# Fitting a minibinder to an acidic helix and loop on 8-oxo-dGTP diphosphatase

Carboxylates and exposed backbone are well solvated, so a protein that covers them must compensate for the water it displaces. This site on a Rhodobacterales 8-oxo-dGTP diphosphatase posed that problem to an 86-residue minibinder, mixing acidic side chains and glycines with a few hydrophobic residues. All structures and binding effects described here were inferred by computation, not observed.

Target sequence: MNFRGAKIILFLGDDLLILRRDHTEGIPWPGYLDFPGGAREPGETGMECALRETIEEVGLDLGPEALSWELFYDGLWYFAAHLPASRVDDVVWGGEGEGWMMMSPEEFIAREDAIPHFRSVLRDYMDARDAR

Starting binder sequence: QALELFARRNNARMSRRERRLMREARIALRVRARIRRRARRKGIKVDPGDDNWEALMNALGGDPENKARFRKLDRALERFLRRVRQ

In the starting model, the binder's arginine-rich helix 2 faced the target from Ile55 to Asp61 and reached its Gly95 and Glu96. Binder helix 4 lay against target residues Val88 to Trp93. A script made each design from the best so far, called the incumbent. Throughout, changed residues belong to the binder, and the partners they touched belong to the target.

## The acidic helix and neighboring backbone

The first design was R30E/R38N/R69I. Binder Arg30 had rested on target Ile55 and formed a salt bridge with Glu56. Arg38 had hydrogen-bonded to the backbone of Gly95, and Arg69 to that of Val88 and Val91. In this variant, predicted recognition of the target was poorer, and the starting design stayed. No reliable pose emerged. Removing three positive charges and adding a negative one plausibly suited the acidic surface badly.

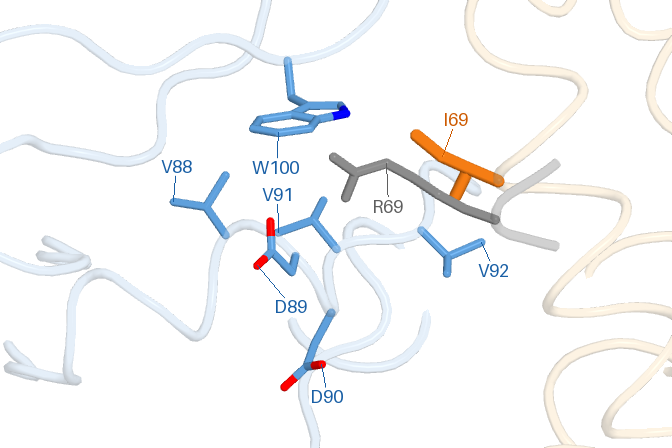
R69I, laid onto the earlier design's pose near target Val88, Asp89 and Val91, with the old side chain gray, the new one orange and target residues blue. Here and below, any dashes link polar atoms that lie close in one sampled model; the text follows the consensus of the predictions, so the two can differ.

Next came E18T/R30I/R34K/R41H. Binder Glu18 had no steady partner, Arg30 met Ile55 and Glu56, and Arg41 paired with Glu96. Arg34 formed salt bridges with Glu53, Glu56 and Glu57, but also sat near the target's positive Arg52. The predicted outcome was a large gain of affinity, and all four changes entered the incumbent.

Ile30 now lay against Ile55 and Glu56, while Lys34 leaned on Glu56, Gly94 and Glu96 and formed a salt bridge with the last. Thr18 and His41 made no lasting contact. Elsewhere, binder Ile35 settled on Gly94, and Arg38 gained a salt bridge with Asp22. Relief of repulsion from target Arg52 and nonpolar packing on Ile55 may have outweighed the lost ion pairs, which are often worth little when exposed to water. No single change could be credited.

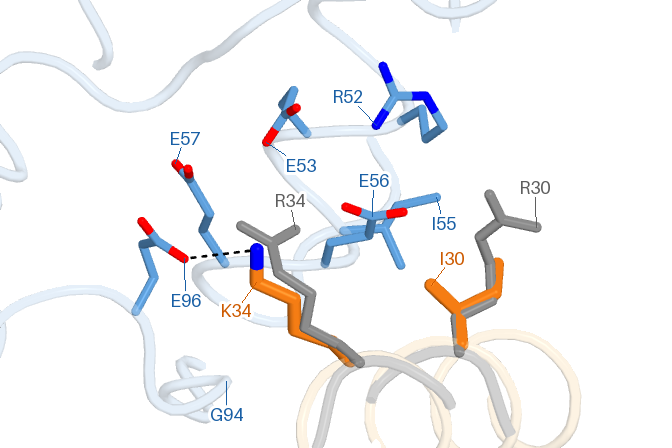
R34K and R30I with target Arg52, Ile55, Glu56, Gly94 and Glu96.

## The backbone from Val88 to Gly95

In K34N/I35A/L60Y/R69K, the outgoing Lys34 had paired with Glu96, Ile35 had covered Gly94, and Leu60 had grazed Trp93 and Gly95. Arg69 had rested on Asp89 while bonding to nearby backbone. This combination tended to worsen modelled binding greatly and was dropped. The binder could not be placed with confidence, but losing both a charge and nonpolar bulk beside the target's glycine loop was a possible cause.

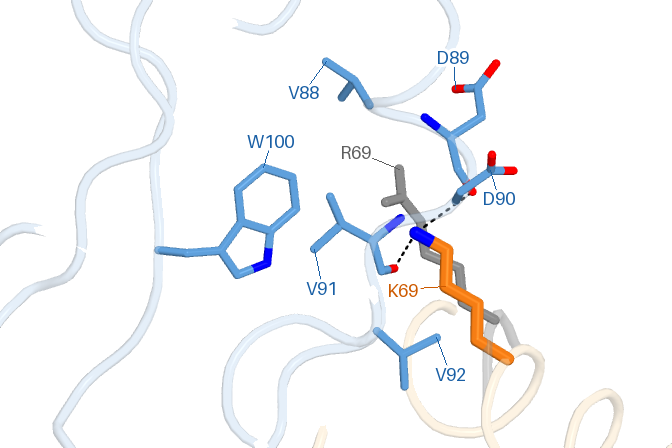
R69K beside target Val88, Asp89, Val91 and Val92.

L56V/N58D/R69K joined the same replacement of the backbone-bonding Arg69 to changes at binder Leu56 and Asn58, helix 3 residues without steady target contacts. The variant was predicted to bind far worse, and the incumbent stood. Its pose was unresolved. Only position 69 had touched the target, yet the other changes could have acted through the fold, since valine and aspartate are generally poor helix formers.

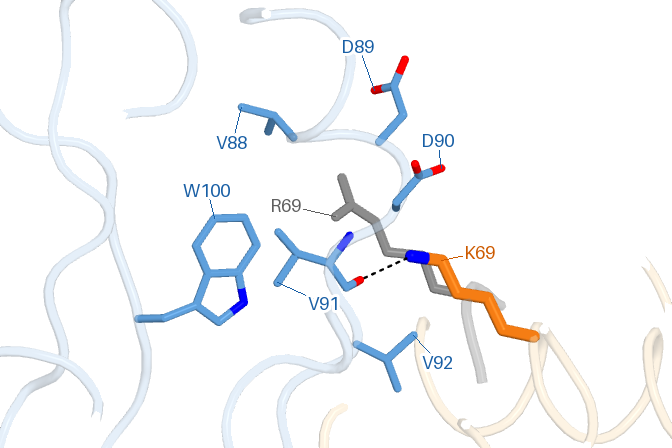
R69K with the target stretch from Val88 to Val92.

R38K/M57Q/R69K exchanged both backbone-bonding arginines for lysine. Arg38 had also paired with Asp22, and binder Met57 had brushed Trp93. The variant was expected to lose much affinity and was set aside. No dependable pose explained why. Net charge was unchanged, which suggested that charge alone was not enough to hold this site.

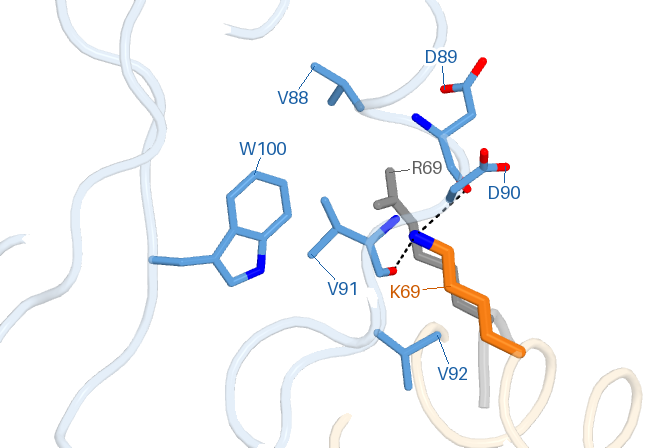
R69K near target Asp89, Val91 and Trp100.

R26Y/V31L/R38N/R69W altered those two arginines again, along with Arg26, the partner of Asp61, and Val31, which lightly met Ile55, Gly59, Val92 and Gly94. Due to these changes, the computed interaction was severely undermined, and none was kept. With the placement uncertain, lost positive charge and crowding by larger side chains were both candidate explanations.

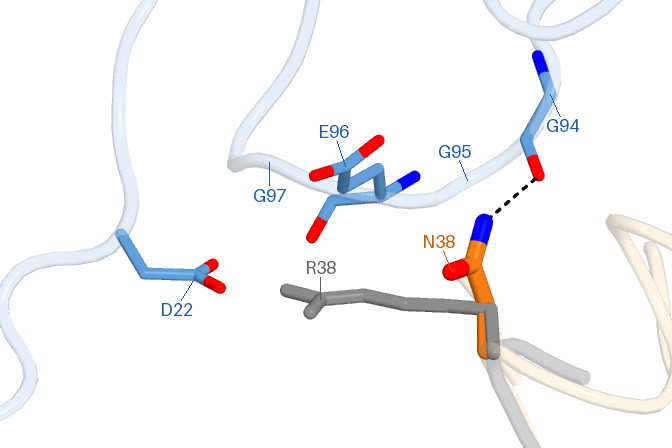
R38N with target Asp22, Gly95 and Glu96.

## Around Val92 and the glycine loop

V31I/K34L/L60F/L73F enlarged the lightly engaged Val31 and Leu60, as well as Leu73, which sat on Val92. It also replaced Lys34, the partner of Glu96. Predicted recognition of the target was far poorer in this variant, leaving the incumbent in place. No convincing complex formed. Leucine could not pair with a carboxylate, and the added bulk may have held the surfaces apart.

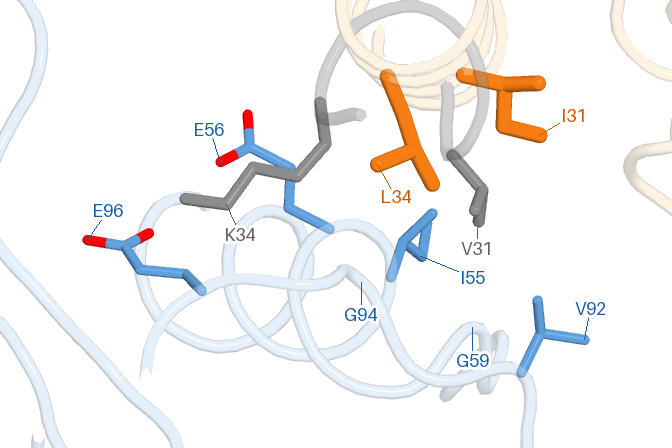
K34L and V31I among target Ile55, Glu56, Val92 and Glu96.

I27T/K34E/I35L/R38D lay wholly in helix 2. Ile27 had lain against Ile55, Gly59 and Asp61, and Ile35 against Gly94, while Lys34 and Arg38 had paired with Glu96 and Asp22. The predicted outcome was a large loss of affinity, and the design was discarded. Although its geometry was uncertain, two charge reversals facing acidic residues made repulsion a reasonable inference.

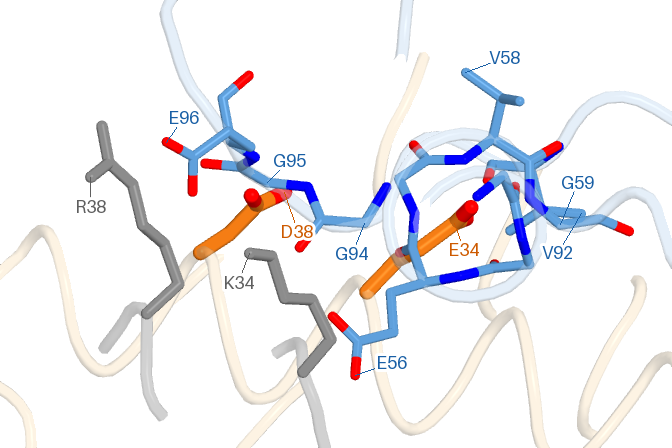
R38D and K34E, laid onto the earlier design's pose, with target Glu56, Gly95 and Glu96.

Consider next R38V/G62H/R69K. Arg38 had engaged Asp22, Gly95 and Glu96, Gly62 in a binder loop had only skimmed Trp93, and Arg69 had bonded to the backbone of Val88 and Val91. Together the changes tended to improve modelled binding, and this design became the incumbent.

Val38 still packed against Gly95 and Glu96, without the salt bridge or hydrogen bond. His62 rested on Trp93. Lys69 bonded to the backbone of Asp89 and Val91 and lay along Val92. A ring against the tryptophan may have added useful packing, while lysine offered both a hydrogen-bond donor and a nonpolar stem. R69K had also appeared in three losing designs, so its own contribution remained unknown, and the accompanying changes evidently mattered.

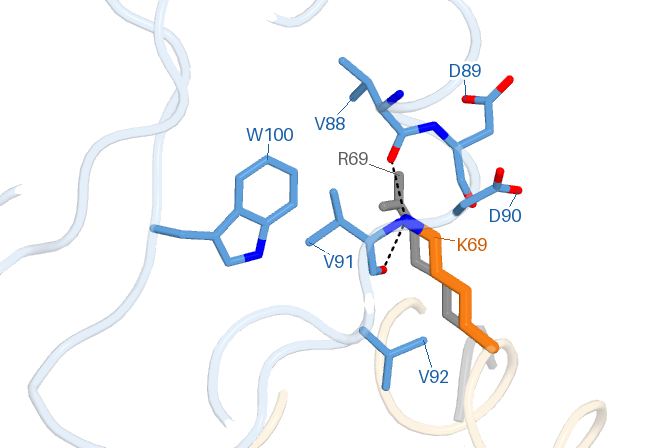
R69K alongside target Val88, Asp89, Val91 and Val92.

R23K/V31I/V38R/F70V followed. Arg23 had been in faint contact with Asp61, and Val31 with Val92 and its surroundings. Val38 had sat on Gly95 and Glu96, and Phe70 on Val92. The variant bound far worse in the prediction and was not retained.

Arg38 recovered its salt bridge with Asp22 and its bond to Gly95, and Ile31 packed against Val92. However, Lys23 had no steady partner, and Val70 scarcely reached Val92. Losing the phenyl ring's cover may have cost more than the added contacts returned, though the changes were not tested separately.

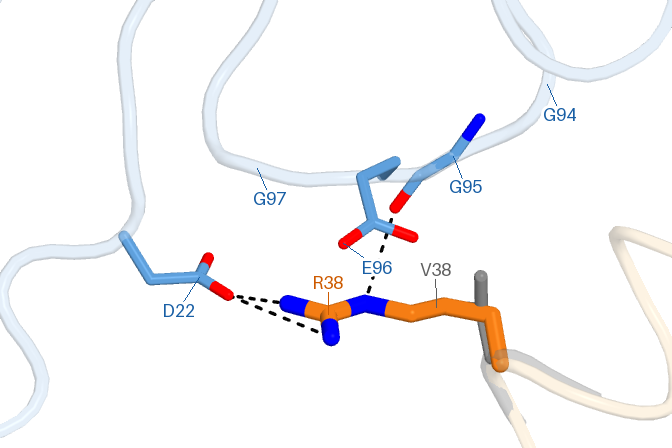
V38R with target Asp22, Gly95 and Glu96.

## Where binder helices 2 and 4 meet the target

I30V/R37V/K69I/L73V involved both helices. Ile30 had touched Ile55 and Glu56, Arg37 had paired with Glu56, and Leu73 and the backbone-bonding Lys69 had both met Val92. The variant was expected to lose a great deal of affinity, so the incumbent remained. No pose was trustworthy, but shorter side chains could have loosened the packing just as two polar anchors disappeared.

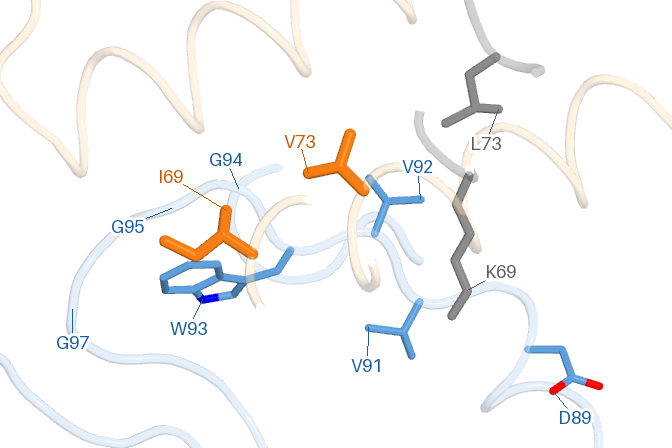
K69I and L73V, laid onto the earlier design's pose, near target Asp89, Val91 and Val92.

I30M/V31F/V38H/K69Y replaced Ile30 beside Ile55, Val31 at the edge of contact with Gly59 and Val92, Val38 on Gly95, and Lys69 at the backbone of Asp89 and Val91. With these changes, the modelled interaction was badly undermined, and the design was rejected. Its docking was uncertain. Three new rings may have been too bulky this close to the target's main chain.

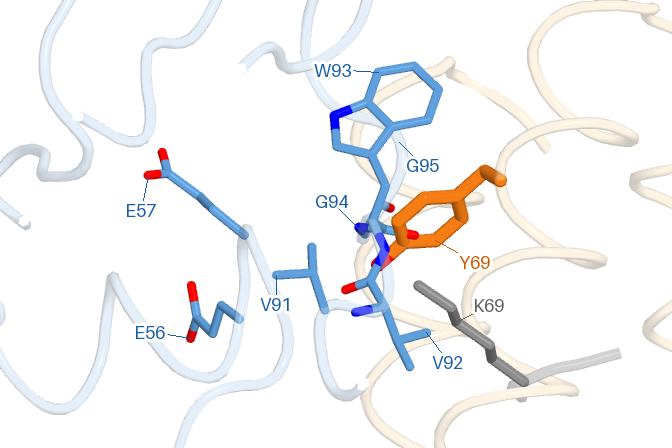
K69Y, laid onto the earlier design's pose, with target Val91, Val92 and Trp93.

In R26W/I35V/K69F, the old residues had supplied the salt bridge to Asp61, the packing on Gly94 and the backbone bonds to Asp89 and Val91, respectively. Computed recognition was much poorer, and nothing was carried forward. There was no firm structure to inspect. Neither aromatic residue carried a charge, and a phenyl ring could not replace lysine's hydrogen bonds, which may have contributed.

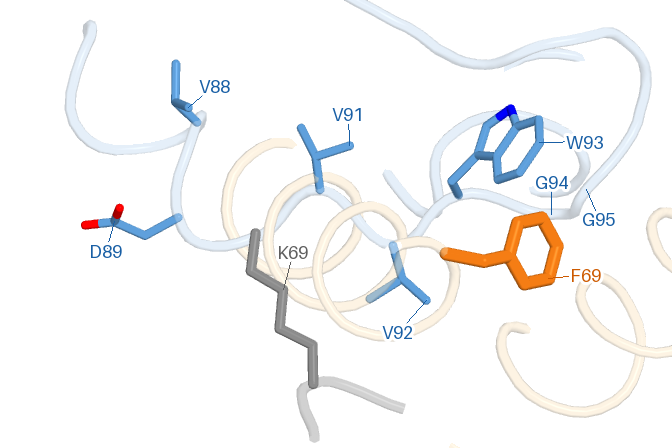
K69F, laid onto the earlier design's pose, beside target Asp89, Val91 and Val92.

K34N/R37Y/F70N/L73R changed Lys34 and Arg37, the partners of Glu96 and Glu56, together with Phe70 and Leu73, both seated on Val92. The predicted outcome was a steep loss of affinity, and the incumbent held. The model settled on no clear arrangement. Neutral residues opposite the acids and polar ones opposite the valine probably mismatched both parts of the site.

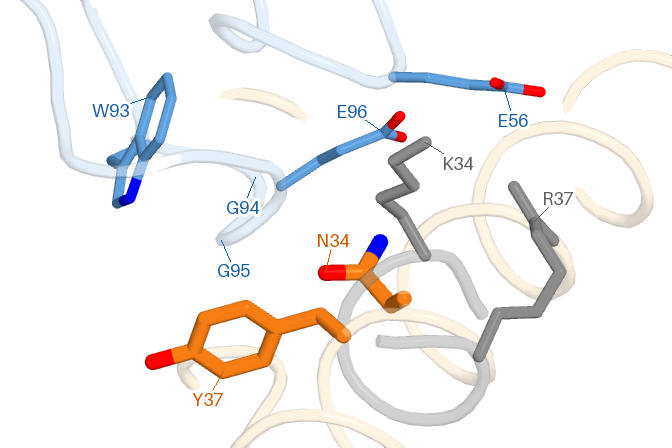
K34N and R37Y with target Glu56, Gly94 and Glu96.

## Trp93 and the flanking contacts

Consider V31F/V38L/N66W/K69Y. Binder Asn66 had nestled against Val92 and Trp93 and hydrogen-bonded to the latter's backbone. Val31 had grazed Val92, Val38 had covered Gly95 and Glu96, and Lys69 had bonded to Asp89 and Val91. The set tended to worsen predicted binding sharply and was abandoned. It yielded no reliable pose, although crowding and lost backbone bonds were plausible reasons.

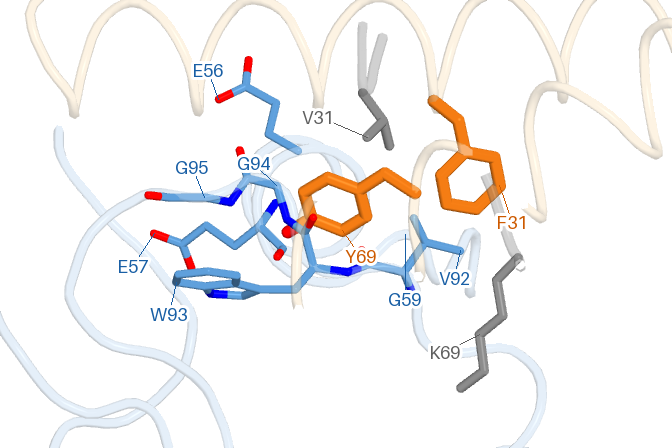
K69Y and V31F, laid onto the earlier design's pose, among target Gly59, Val92, Trp93 and Gly94.

V38H/H62I/N66T altered His62 and Asn66, both in contact with Trp93, and Val38, which lay on Gly95 and Glu96. The variant was predicted to bind much worse and did not replace the incumbent. Its contacts could not be established. Isoleucine and threonine, both branched close to the backbone, may have fitted poorly around the tryptophan, but His38 could also have been responsible.

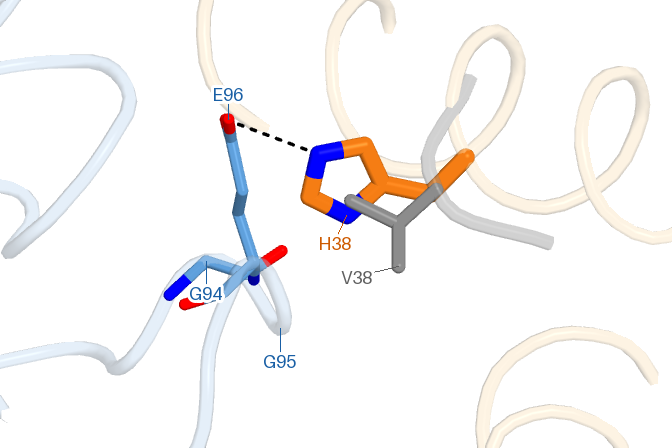
V38H next to target Gly94, Gly95 and Glu96.

R26M/I30F/K69N/F70M replaced Arg26 at Asp61, Ile30 at Ile55 and Glu56, Lys69 at the Asp89 and Val91 backbone, and Phe70 at Val92. The variant was expected to lose affinity heavily and was not adopted. With no secure placement, the cause stayed open: the lost salt bridge, asparagine's shorter reach and the reshaped packing could each have played a part.

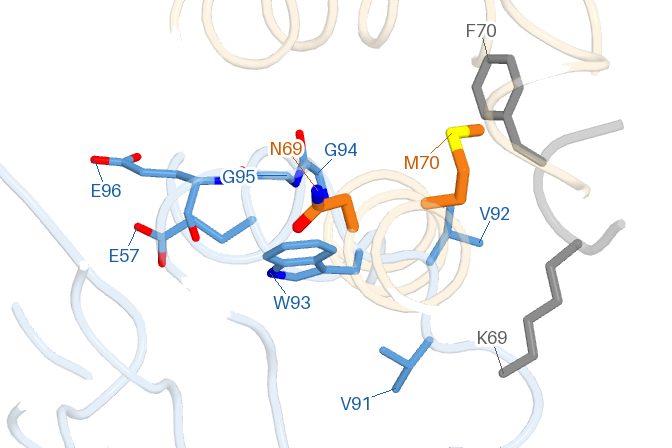
K69N and F70M, laid onto the earlier design's pose, with target Val91, Val92 and Trp93.

## The interface as a whole

The best design overall combined E18T/R30I/R34K/R41H with R38V/G62H/R69K. It was predicted to bind far better than the start, and its interface was modelled with confidence.

Final binder sequence: QALELFARRNNARMSRRTRRLMREARIALIVRAKIRRVARHKGIKVDPGDDNWEALMNALGHDPENKAKFRKLDRALERFLRRVRQ

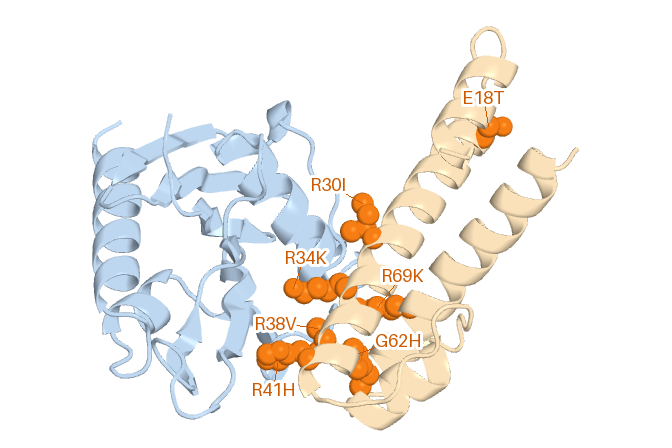
The whole final complex, with the target pale blue, the binder pale orange and side chains that differ from the start as orange spheres.

Because changes always came in groups, the preferences at individual positions remained inferences. Along binder helix 2, the predictions favored selectively placed positive charges: Arg26 for target Asp61, Lys34 for Glu96 and Arg37 for Glu56. Around these they favored branched nonpolar residues, with Ile27 on target Gly59 and Asp61, Ile30 on Ile55, and Ile35 and Val38 on the glycine loop.

Across the rest of the site, they favored covering target Val92 with the large hydrophobic side chains of binder Phe70 and Leu73, setting the ring of His62 against Trp93, and offering exposed target backbone the hydrogen-bonding groups of Asn66 and Lys69. They disfavored designs that placed acids opposite the target's acids, shrank the cover on Val92 or made it polar, enlarged binder position 31, or put an uncharged residue at binder position 69.